The starting design is a nanobody modelled against the bacterial plasmid stabilization protein ParE. Its CDR1 loop lies along a ParE helix, with CDR2 at the edge of the site, while CDR3 reaches across the helical surface to a strand near the N-terminus.

ParE sequence: MARYWLSAAAQADIIDILARTQERFGVDARHRYEALIVAAIRDIAENPIRPGAPERPELGAGTRSWHLRHSRDRARTDTGTVRRPRHLIVFRTNASDIVEIGRVLHDAMELARHRPTESDWS

Starting nanobody sequence: EVQLVESGGGVVQPGGSLRLSCAASGFTFSLYDMYWYRQAAGIERELIASISRRGSTNYVDSVKGRFTISRDNSENTMYLQMNSLRAEDTGLYYCATPYILLNPNELVWGQGTLVTVSS

Here is the predicted structure of the unmutated complex.
């Protein structure tokens, strides 16, 4: 059973990413990126300390990141895969071993400036 | 807009058959597990059948062997073939999906289609 929680901020990040992808690159690109994000959430929920999920203490105690590139091969659609994934998931595991997803950020961002706030984790 | 729309309900005699459909739109149907629930008058919705994104199926004992869930990803549609219908199968039938942009305990629901089994 996948055990994860999406913060309101992470949900907003995902909605914005998919809307902008569709606007700029069309419906097929949106579908590929949706498949990629879904695969990534499933990957970190299955094993939140897997290789490719480094600790990020500058973003908060117990915080890790997962770059979407690591899920690319598990996210194929009828039109292929995302060629150059550009985002990472910021997450942590709570005391009940639920994976809490705080943000989904572009990899060119200064991550400390966009770290999850206290309310994002609630 | 994420949407699920059920159809195929109606009135049927005991022993009869119905085929329900669940048409999905606004999301990538093939990425998600799909569920059928039913709700008899005065009780809470109950899960009766599920089909995973990869096609694996599960049923509650009360419908096993009589109901068959299936999906057609090219048509964005899930089906429920209901055979050997009984009076206790009467109720509203809902399709649902754990759309990933919601938490795992939150489902997207259709509006329901009514099945009445009466003599």
């Amino acid at each position: 059973m996948a055990r994860y929680w999406l913060s309101a901020a992470a949900q907003a990040d995902i909605i914005d990413i998919l809307a902008r992808t569709q606007e700029r690159f069309g419906v097929d690109a949106r579908h590929r990126y949706e498949a990629l994000i879904v695969a990534a959430i499933r990957d970190i929920a299955e094993n939140p300390i897997r290789p490719g999920a480094p600790e990020r203490p500058e973003l908060g105690a117990g915080t890790r990141s997962w770059h979407l590139r690591h899920s690319r091969d598990r996210a194929r659609t009828d039109t292929g895969t995302v060629r150059r994934p550009r985002h990472l998931i910021v997450f942590r595991t709570n005391a009940s071993d639920i994976v809490e997803i705080g943000r989904v950020l572009h990899d060119a961002m200064e991550l400390a400036r966009h770290r999850p706030t206290e309310s994002d984790w609630s | 807009e994420v949407q699920l729309v059920e159809s195929g309900g109606g009135v049927v005699q005991p022993g009869g058959s119905l085929r329900l459909s669940c048409a999905a739109s606004g999301f990538t149907f093939s990425l998600y597990d799909m569920y059928w629930y039913r709700q008899a008058a005065g009780i809470e919705r109950e899960l009766i059948a599920s089909i995973s994104r990869r096609g694996s199926t599960n049923y509650v004992d009360s419908v096993k062997g009589r109901f068959t869930i299936s999906r057609d990803n090219s048509e964005n549609t899930m089906y429920l073939q209901m055979n050997s219908l009984r009076a206790e199968d009467t109720g509203l039938y809902y399709c649902a999906t754990p759309y990933i942009l919601l938490n795992p305990n939150e489902l997207v629901w259709g509006q329901g289609t009514l099945v009445t089994v009466s003599s």

All structures and binding effects described here are computed predictions, not measurements. Numbering is sequential along each chain, with no antibody scheme applied, and residues belong to the nanobody unless assigned to ParE. Each variant is compared with the parent sequence, the best design up to that point.

The first variant combines Tyr32 to Glu with Glu106 to Gln. In CDR1, Tyr32 hydrogen-bonds to ParE Glu34 and rests against ParE Val38, while Glu106 in CDR3 has no steady contact. The variant is predicted to bind worse and is dropped. Its placement is uncertain, but exchanging an aromatic hydrogen-bond donor for an acid beside ParE Glu34 plausibly introduces repulsion.

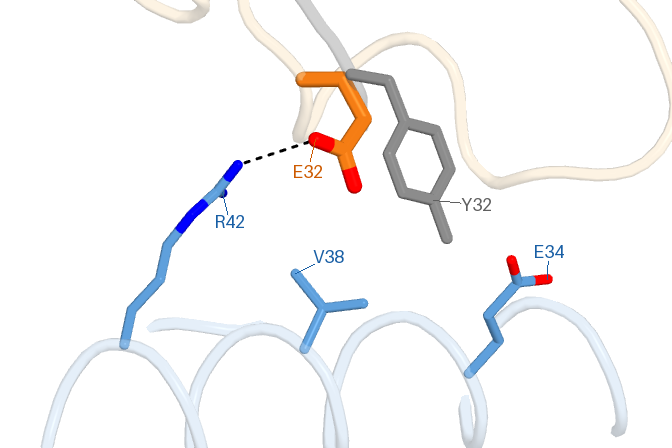
Tyr32 to Glu with ParE Glu34, Val38 and Arg42; in close-ups the old side chain is gray, the new one orange and ParE residues blue. In every panel, a dashed line is a polar contact in that particular model; the text counts only contacts that most of the models share.

Leu31 to Asn is tried with Tyr99 to Lys. Leu31 in CDR1 lies against ParE Glu34 and Ala35 and makes a backbone hydrogen bond to ParE Arg42; Tyr99 in CDR3 only grazes ParE Arg30 and Glu34. Predicted binding is far worse. No reliable arrangement emerges, though lost nonpolar packing at position 31 may contribute.

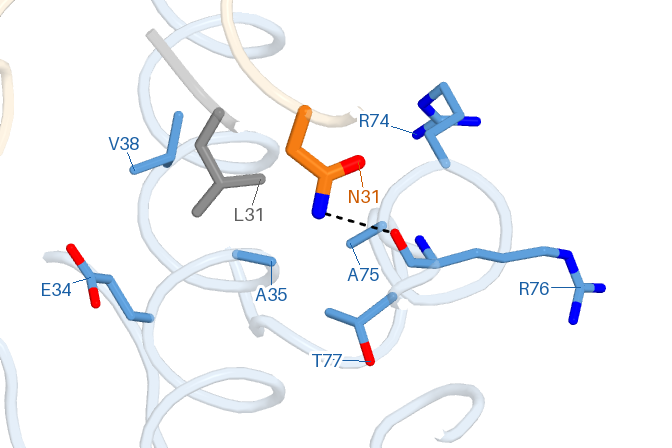
Leu31 to Asn with ParE Glu34, Ala35 and Val38.

Tyr99 to Phe removes the hydroxyl from that lightly engaged ring, and the accompanying Pro104 to Ile replaces a CDR3 residue resting on ParE Tyr4. This pair is expected to bind worse. The model cannot place it firmly; one possibility is that the loop needs proline's rigidity.

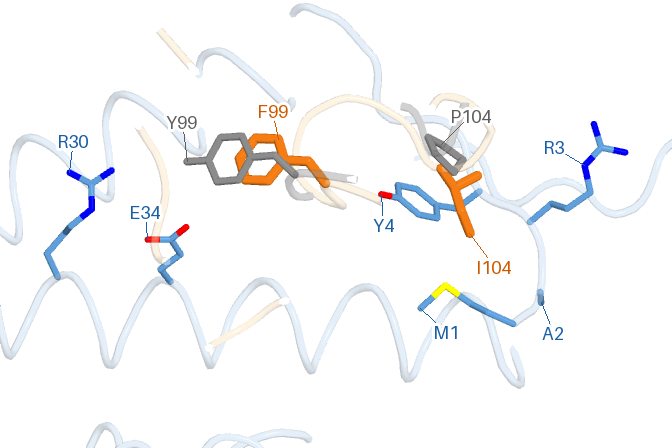
Pro104 to Ile and Tyr99 to Phe with ParE Tyr4, Arg30 and Glu34.

Thr28 to Val alters a CDR1 residue that touches ParE His31 and hydrogen-bonds to ParE Glu34. The variant is predicted to bind better and becomes the parent sequence. Valine packs against both residues and hydrogen-bonds to ParE Glu34 through its backbone. Since the replacement swaps a hydroxyl for a methyl, nonpolar packing appears more useful here than the side-chain hydrogen bond.

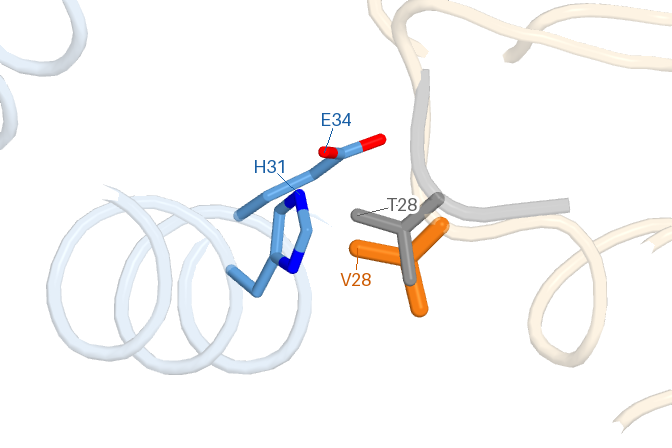
Thr28 to Val with ParE His31 and Glu34.

Ile100 to Trp enlarges a CDR3 residue that sits among ParE Tyr4, Val38 and Ile41, with a backbone hydrogen bond to the tyrosine. Modelled binding is worse. Tryptophan keeps ParE Val38 but trades the other partners for ParE Ile14 and Leu18, suggesting that the ring is too large for the original niche.

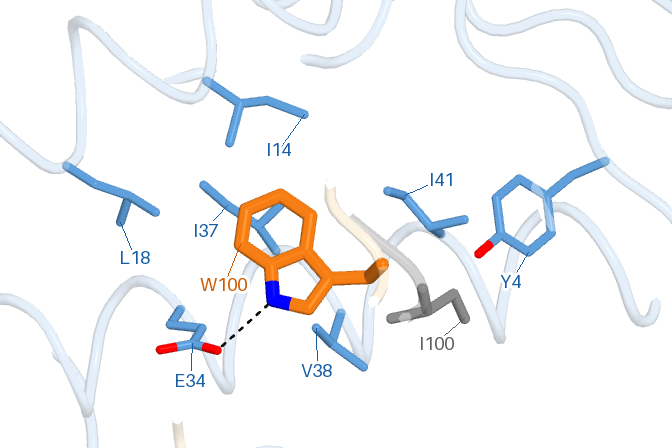
Ile100 to Trp with ParE Tyr4, Ile14, Leu18, Val38 and Ile41.

Ile100 to Val shortens the same side chain and comes with Leu31 to Ile, where leucine now touches ParE Glu34, Ala35 and Val38. The combination is predicted to bind better, and both replacements are carried forward. Val100 retains its predecessor's contacts. Ile31 leaves ParE Glu34 but keeps the other packing and the backbone bond to ParE Arg42. Compact, β-branched side chains may fit this helix more closely, although neither replacement can be credited alone.

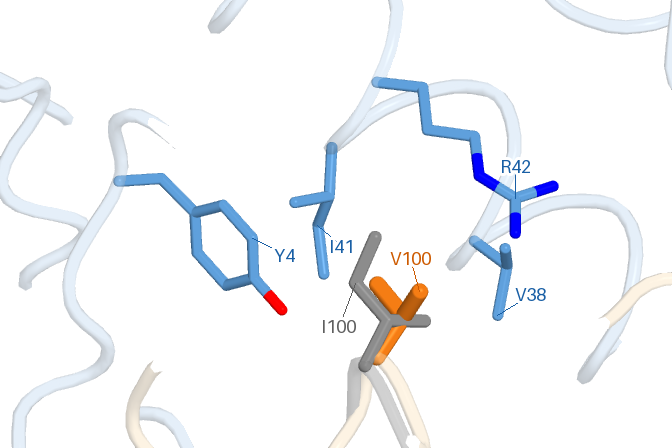
Ile100 to Val with ParE Tyr4, Val38 and Ile41.

Val28 to Arg is paired with Asn103 to Ile. Val28 lies against ParE His31 and Glu34, while Asn103 in CDR3 contacts ParE Trp5 and Leu6 and hydrogen-bonds to the latter's backbone. Computed binding is far worse, and the complex is poorly defined. Arginine may be too long for its site, and an isoleucine side chain cannot reproduce the amide's bond to the strand.

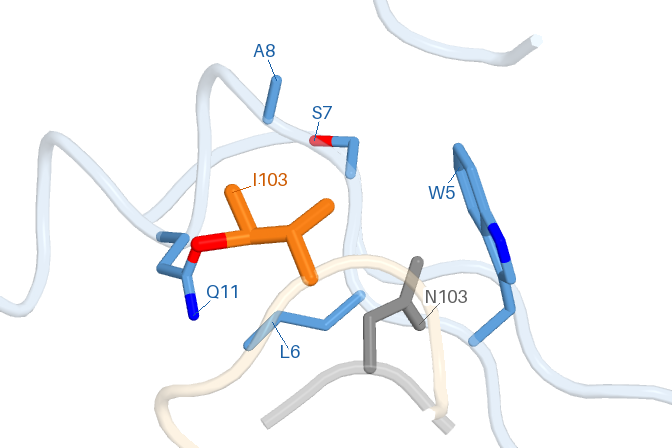
Asn103 to Ile with ParE Trp5, Leu6 and Gln11.

Val28 to Arg recurs with Pro104 to Gln, replacing a proline that now rests on ParE Tyr4 and Trp5. This variant is also predicted to bind far worse. It has no dependable placement, but both replacements put flexible polar groups where compact nonpolar ones had packed.

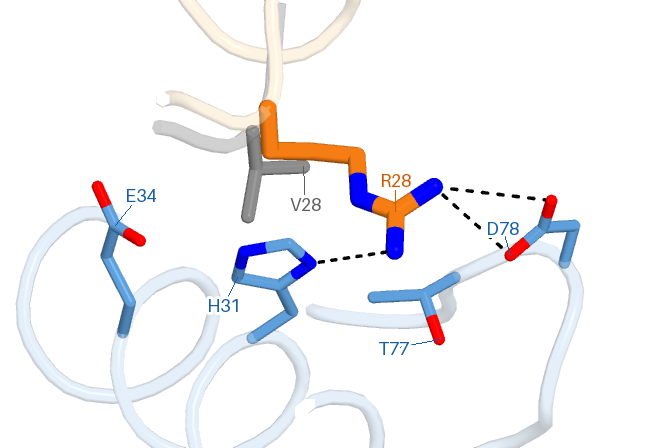
Val28 to Arg with ParE His31, Glu34, Thr77 and Asp78.

Arg53 to Tyr removes a CDR2 positive charge lying against the like-charged ParE Arg42, while Asn103 to Arg replaces the amide bonded to the strand. Together they give far worse predicted binding. Tyr53 still touches ParE Arg42, but Arg103 finds no steady partner and Val28 loses its hold on ParE Glu34. These losses probably outweigh any relief of repulsion.

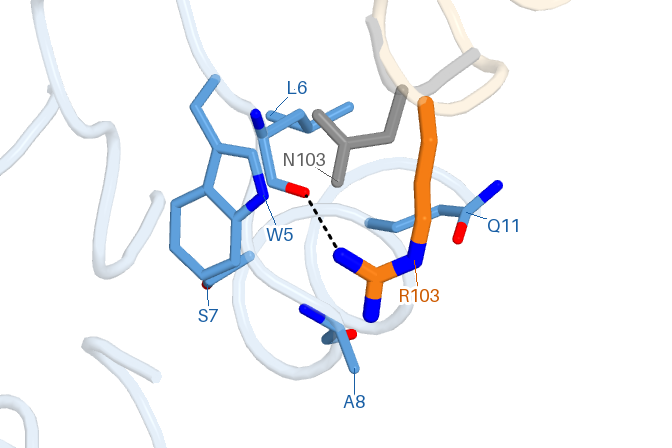
Asn103 to Arg with ParE Trp5, Leu6 and Gln11.

Val28 to Thr restores the original residue beside ParE His31, and Val100 to Leu lengthens the side chain among ParE Tyr4, Val38 and Ile41. The variant is expected to bind far worse. Thr28 regains its side-chain bond to ParE Glu34, which Ile31 now also touches. Leu100 contacts ParE Ile14 and Val38 but leaves ParE Tyr4 and Ile41. The reversion probably contributes, so leucine's share is unclear.

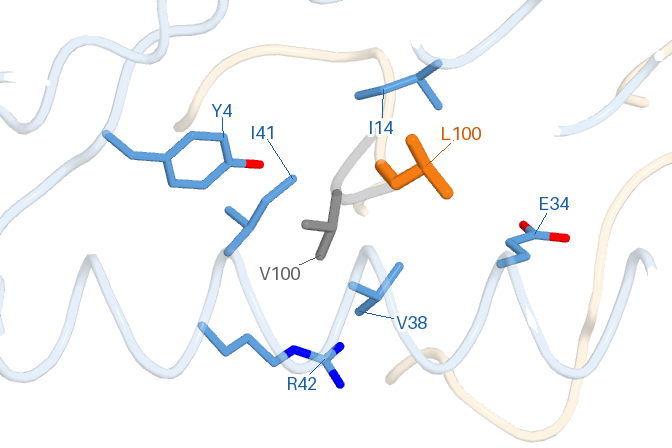
Val100 to Leu with ParE Tyr4, Ile14, Val38 and Ile41.

Tyr99 to His and Pro104 to Phe change the ring that brushes ParE Glu34 and the proline on ParE Tyr4 and Trp5. Binding is modelled as far worse. His99 hydrogen-bonds to ParE Glu34 and Leu101 gains contacts with ParE Gln11 and Ile15, but Phe104 shifts to ParE Arg3. Val100 loses its packing on ParE Tyr4 and Ile41, and Val28 its backbone bond, suggesting a rearrangement that spreads beyond CDR3.

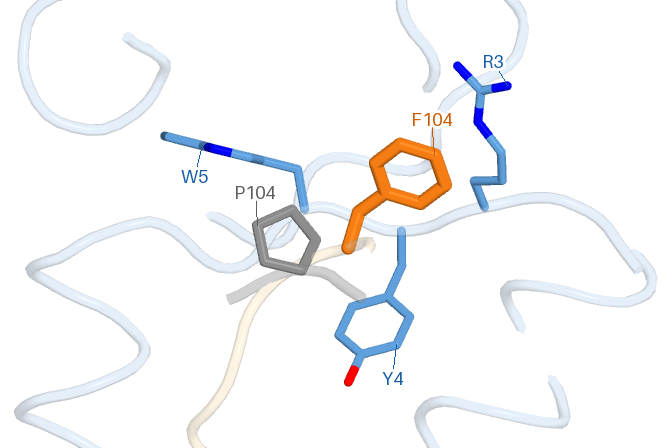
Pro104 to Phe with ParE Arg3, Tyr4 and Trp5.

Val28 to Thr with Val100 to Ile reverses two earlier replacements, one beside ParE His31 and Glu34, the other among ParE Tyr4, Val38 and Ile41. The prediction is for far worse binding. Thr28 again bonds to ParE Glu34, and Ile100 keeps the packing but lacks the backbone bond to ParE Tyr4. These modest differences do not explain the size of the drop.

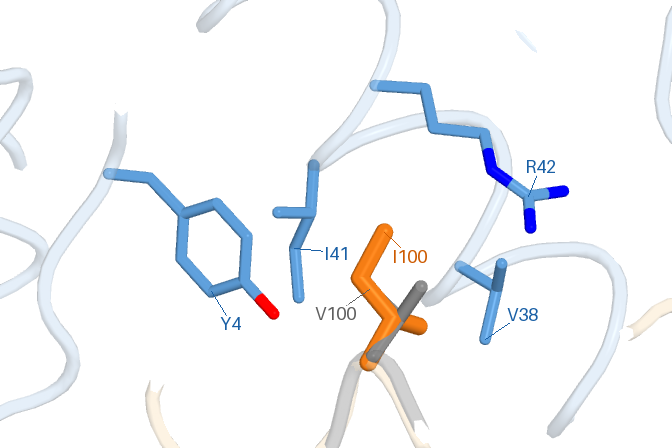
Val100 to Ile with ParE Tyr4, Val38 and Ile41.

Tyr99 to His is next combined with Asn105 to Asp, at CDR3 positions that only skim ParE Glu34 and Ala2, respectively. The variant is predicted to bind worse. His99 again hydrogen-bonds to ParE Glu34 and Asp105 makes no lasting contact, so the contacts offer no clear cause.

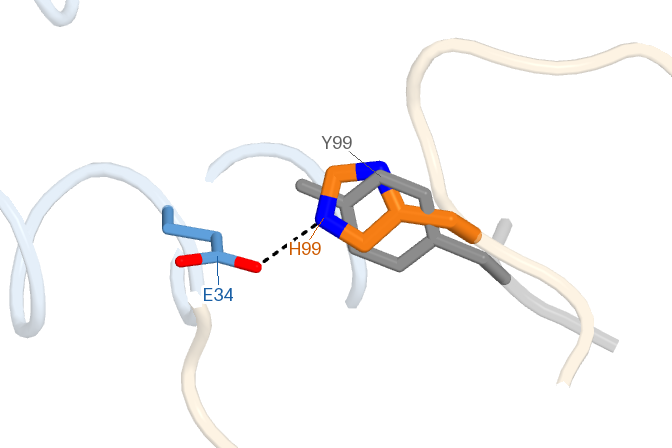
Tyr99 to His with ParE Glu34.

Leu101 to His is accompanied by Asn105 to Gln. Leu101 in CDR3 lies against ParE Ile14 and Val38, whereas Asn105 scarcely reaches ParE Ala2. Predicted binding is far better, and this variant becomes the parent sequence. His101 packs against ParE Ile14 and Ile15 and makes a backbone hydrogen bond to ParE Gln11; Gln105 has no steady partner. Tyr99 gains a hydrogen bond to ParE Arg30, and both it and Tyr32 now pack against ParE Glu34, while Val100 gives up ParE Tyr4 and Ile41. The loop appears to settle more favorably against the helices, though the two replacements are not tested separately.

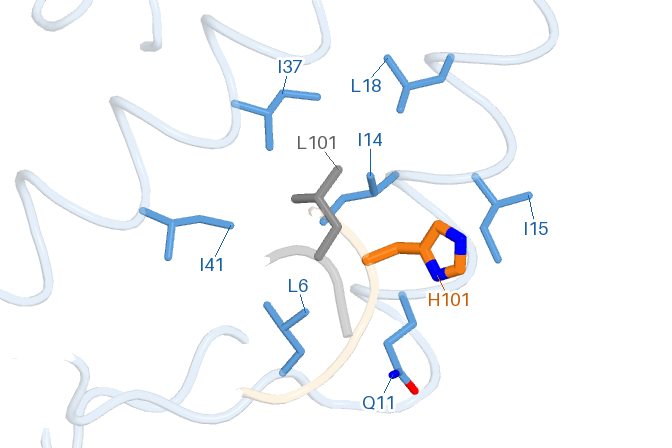
Leu101 to His with ParE Gln11, Ile14 and Ile15.

Ile31 to Lys introduces a charge where isoleucine covers ParE Ala35 and Val38. This single replacement is predicted to make binding far worse. No trustworthy pose results, probably because the nonpolar patch cannot compensate for stripping water from a charged amine.

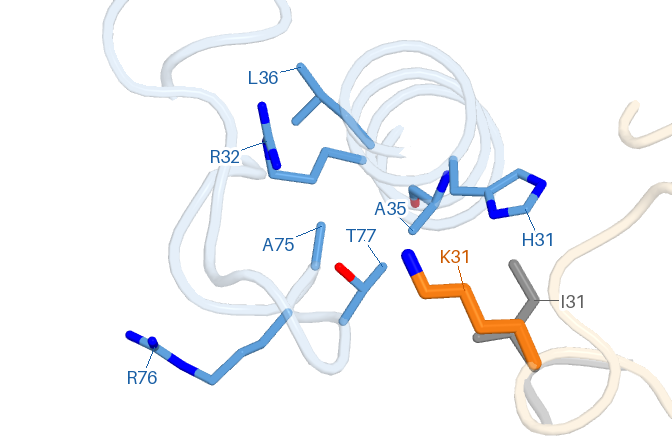
Ile31 to Lys, laid onto the earlier design's pose, with ParE His31, Arg32, Ala35 and Leu36.

Leu102 to Phe and Pro104 to Trp add aromatic bulk to CDR3, where Leu102 lightly touches ParE Tyr4, Leu6 and Gln11, and Pro104 rests on ParE Tyr4. The variant is expected to bind far worse and is not retained. Its position is unresolved; crowding near the strand or loss of proline's constraint could be responsible.

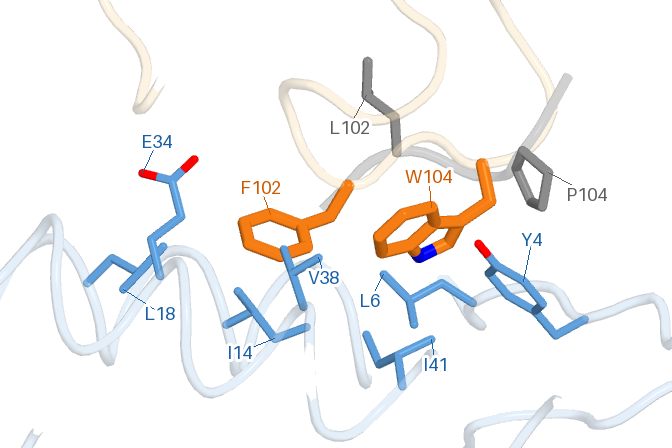
Leu102 to Phe and Pro104 to Trp with ParE Tyr4, Leu6, Ile14 and Val38.

The best design overall carries Thr28 to Val, Leu31 to Ile, Ile100 to Val, Leu101 to His and Asn105 to Gln. It is predicted to bind far better than the starting design, with a confidently modelled interface.

Final nanobody sequence: EVQLVESGGGVVQPGGSLRLSCAASGFVFSIYDMYWYRQAAGIERELIASISRRGSTNYVDSVKGRFTISRDNSENTMYLQMNSLRAEDTGLYYCATPYVHLNPQELVWGQGTLVTVSS

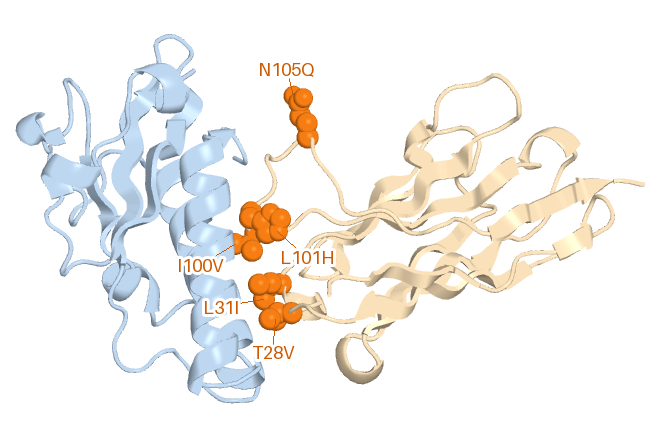
The final complex, with ParE pale blue, the nanobody pale orange and side chains that differ from the start as orange spheres.

Against ParE, the predictions favor compact nonpolar side chains on the helical surface: Val28 beside ParE His31 and Glu34, Ile31 over ParE Ala35 and Val38, and Val100 among ParE Ile14, Glu34, Ile37 and Val38. Around these they favor polar rings, with Tyr32 bonding to ParE Glu34, Tyr99 bonding to ParE Arg30, and His101, introduced together with Gln105, lying on ParE Ile14 and Ile15. At the strand they favor keeping the small amide of Asn103 and the rigid ring of Pro104.

The predictions disfavor lysine at position 31, tryptophan at 100 and threonine at 28. Paired replacements also argue, less directly, against arginine at 28, an acid at 32, and replacing Tyr99, Asn103 or Pro104. An added hydrogen bond or a removed charge clash does not ensure better predicted binding, so each replacement is best judged by the fit of the whole interface.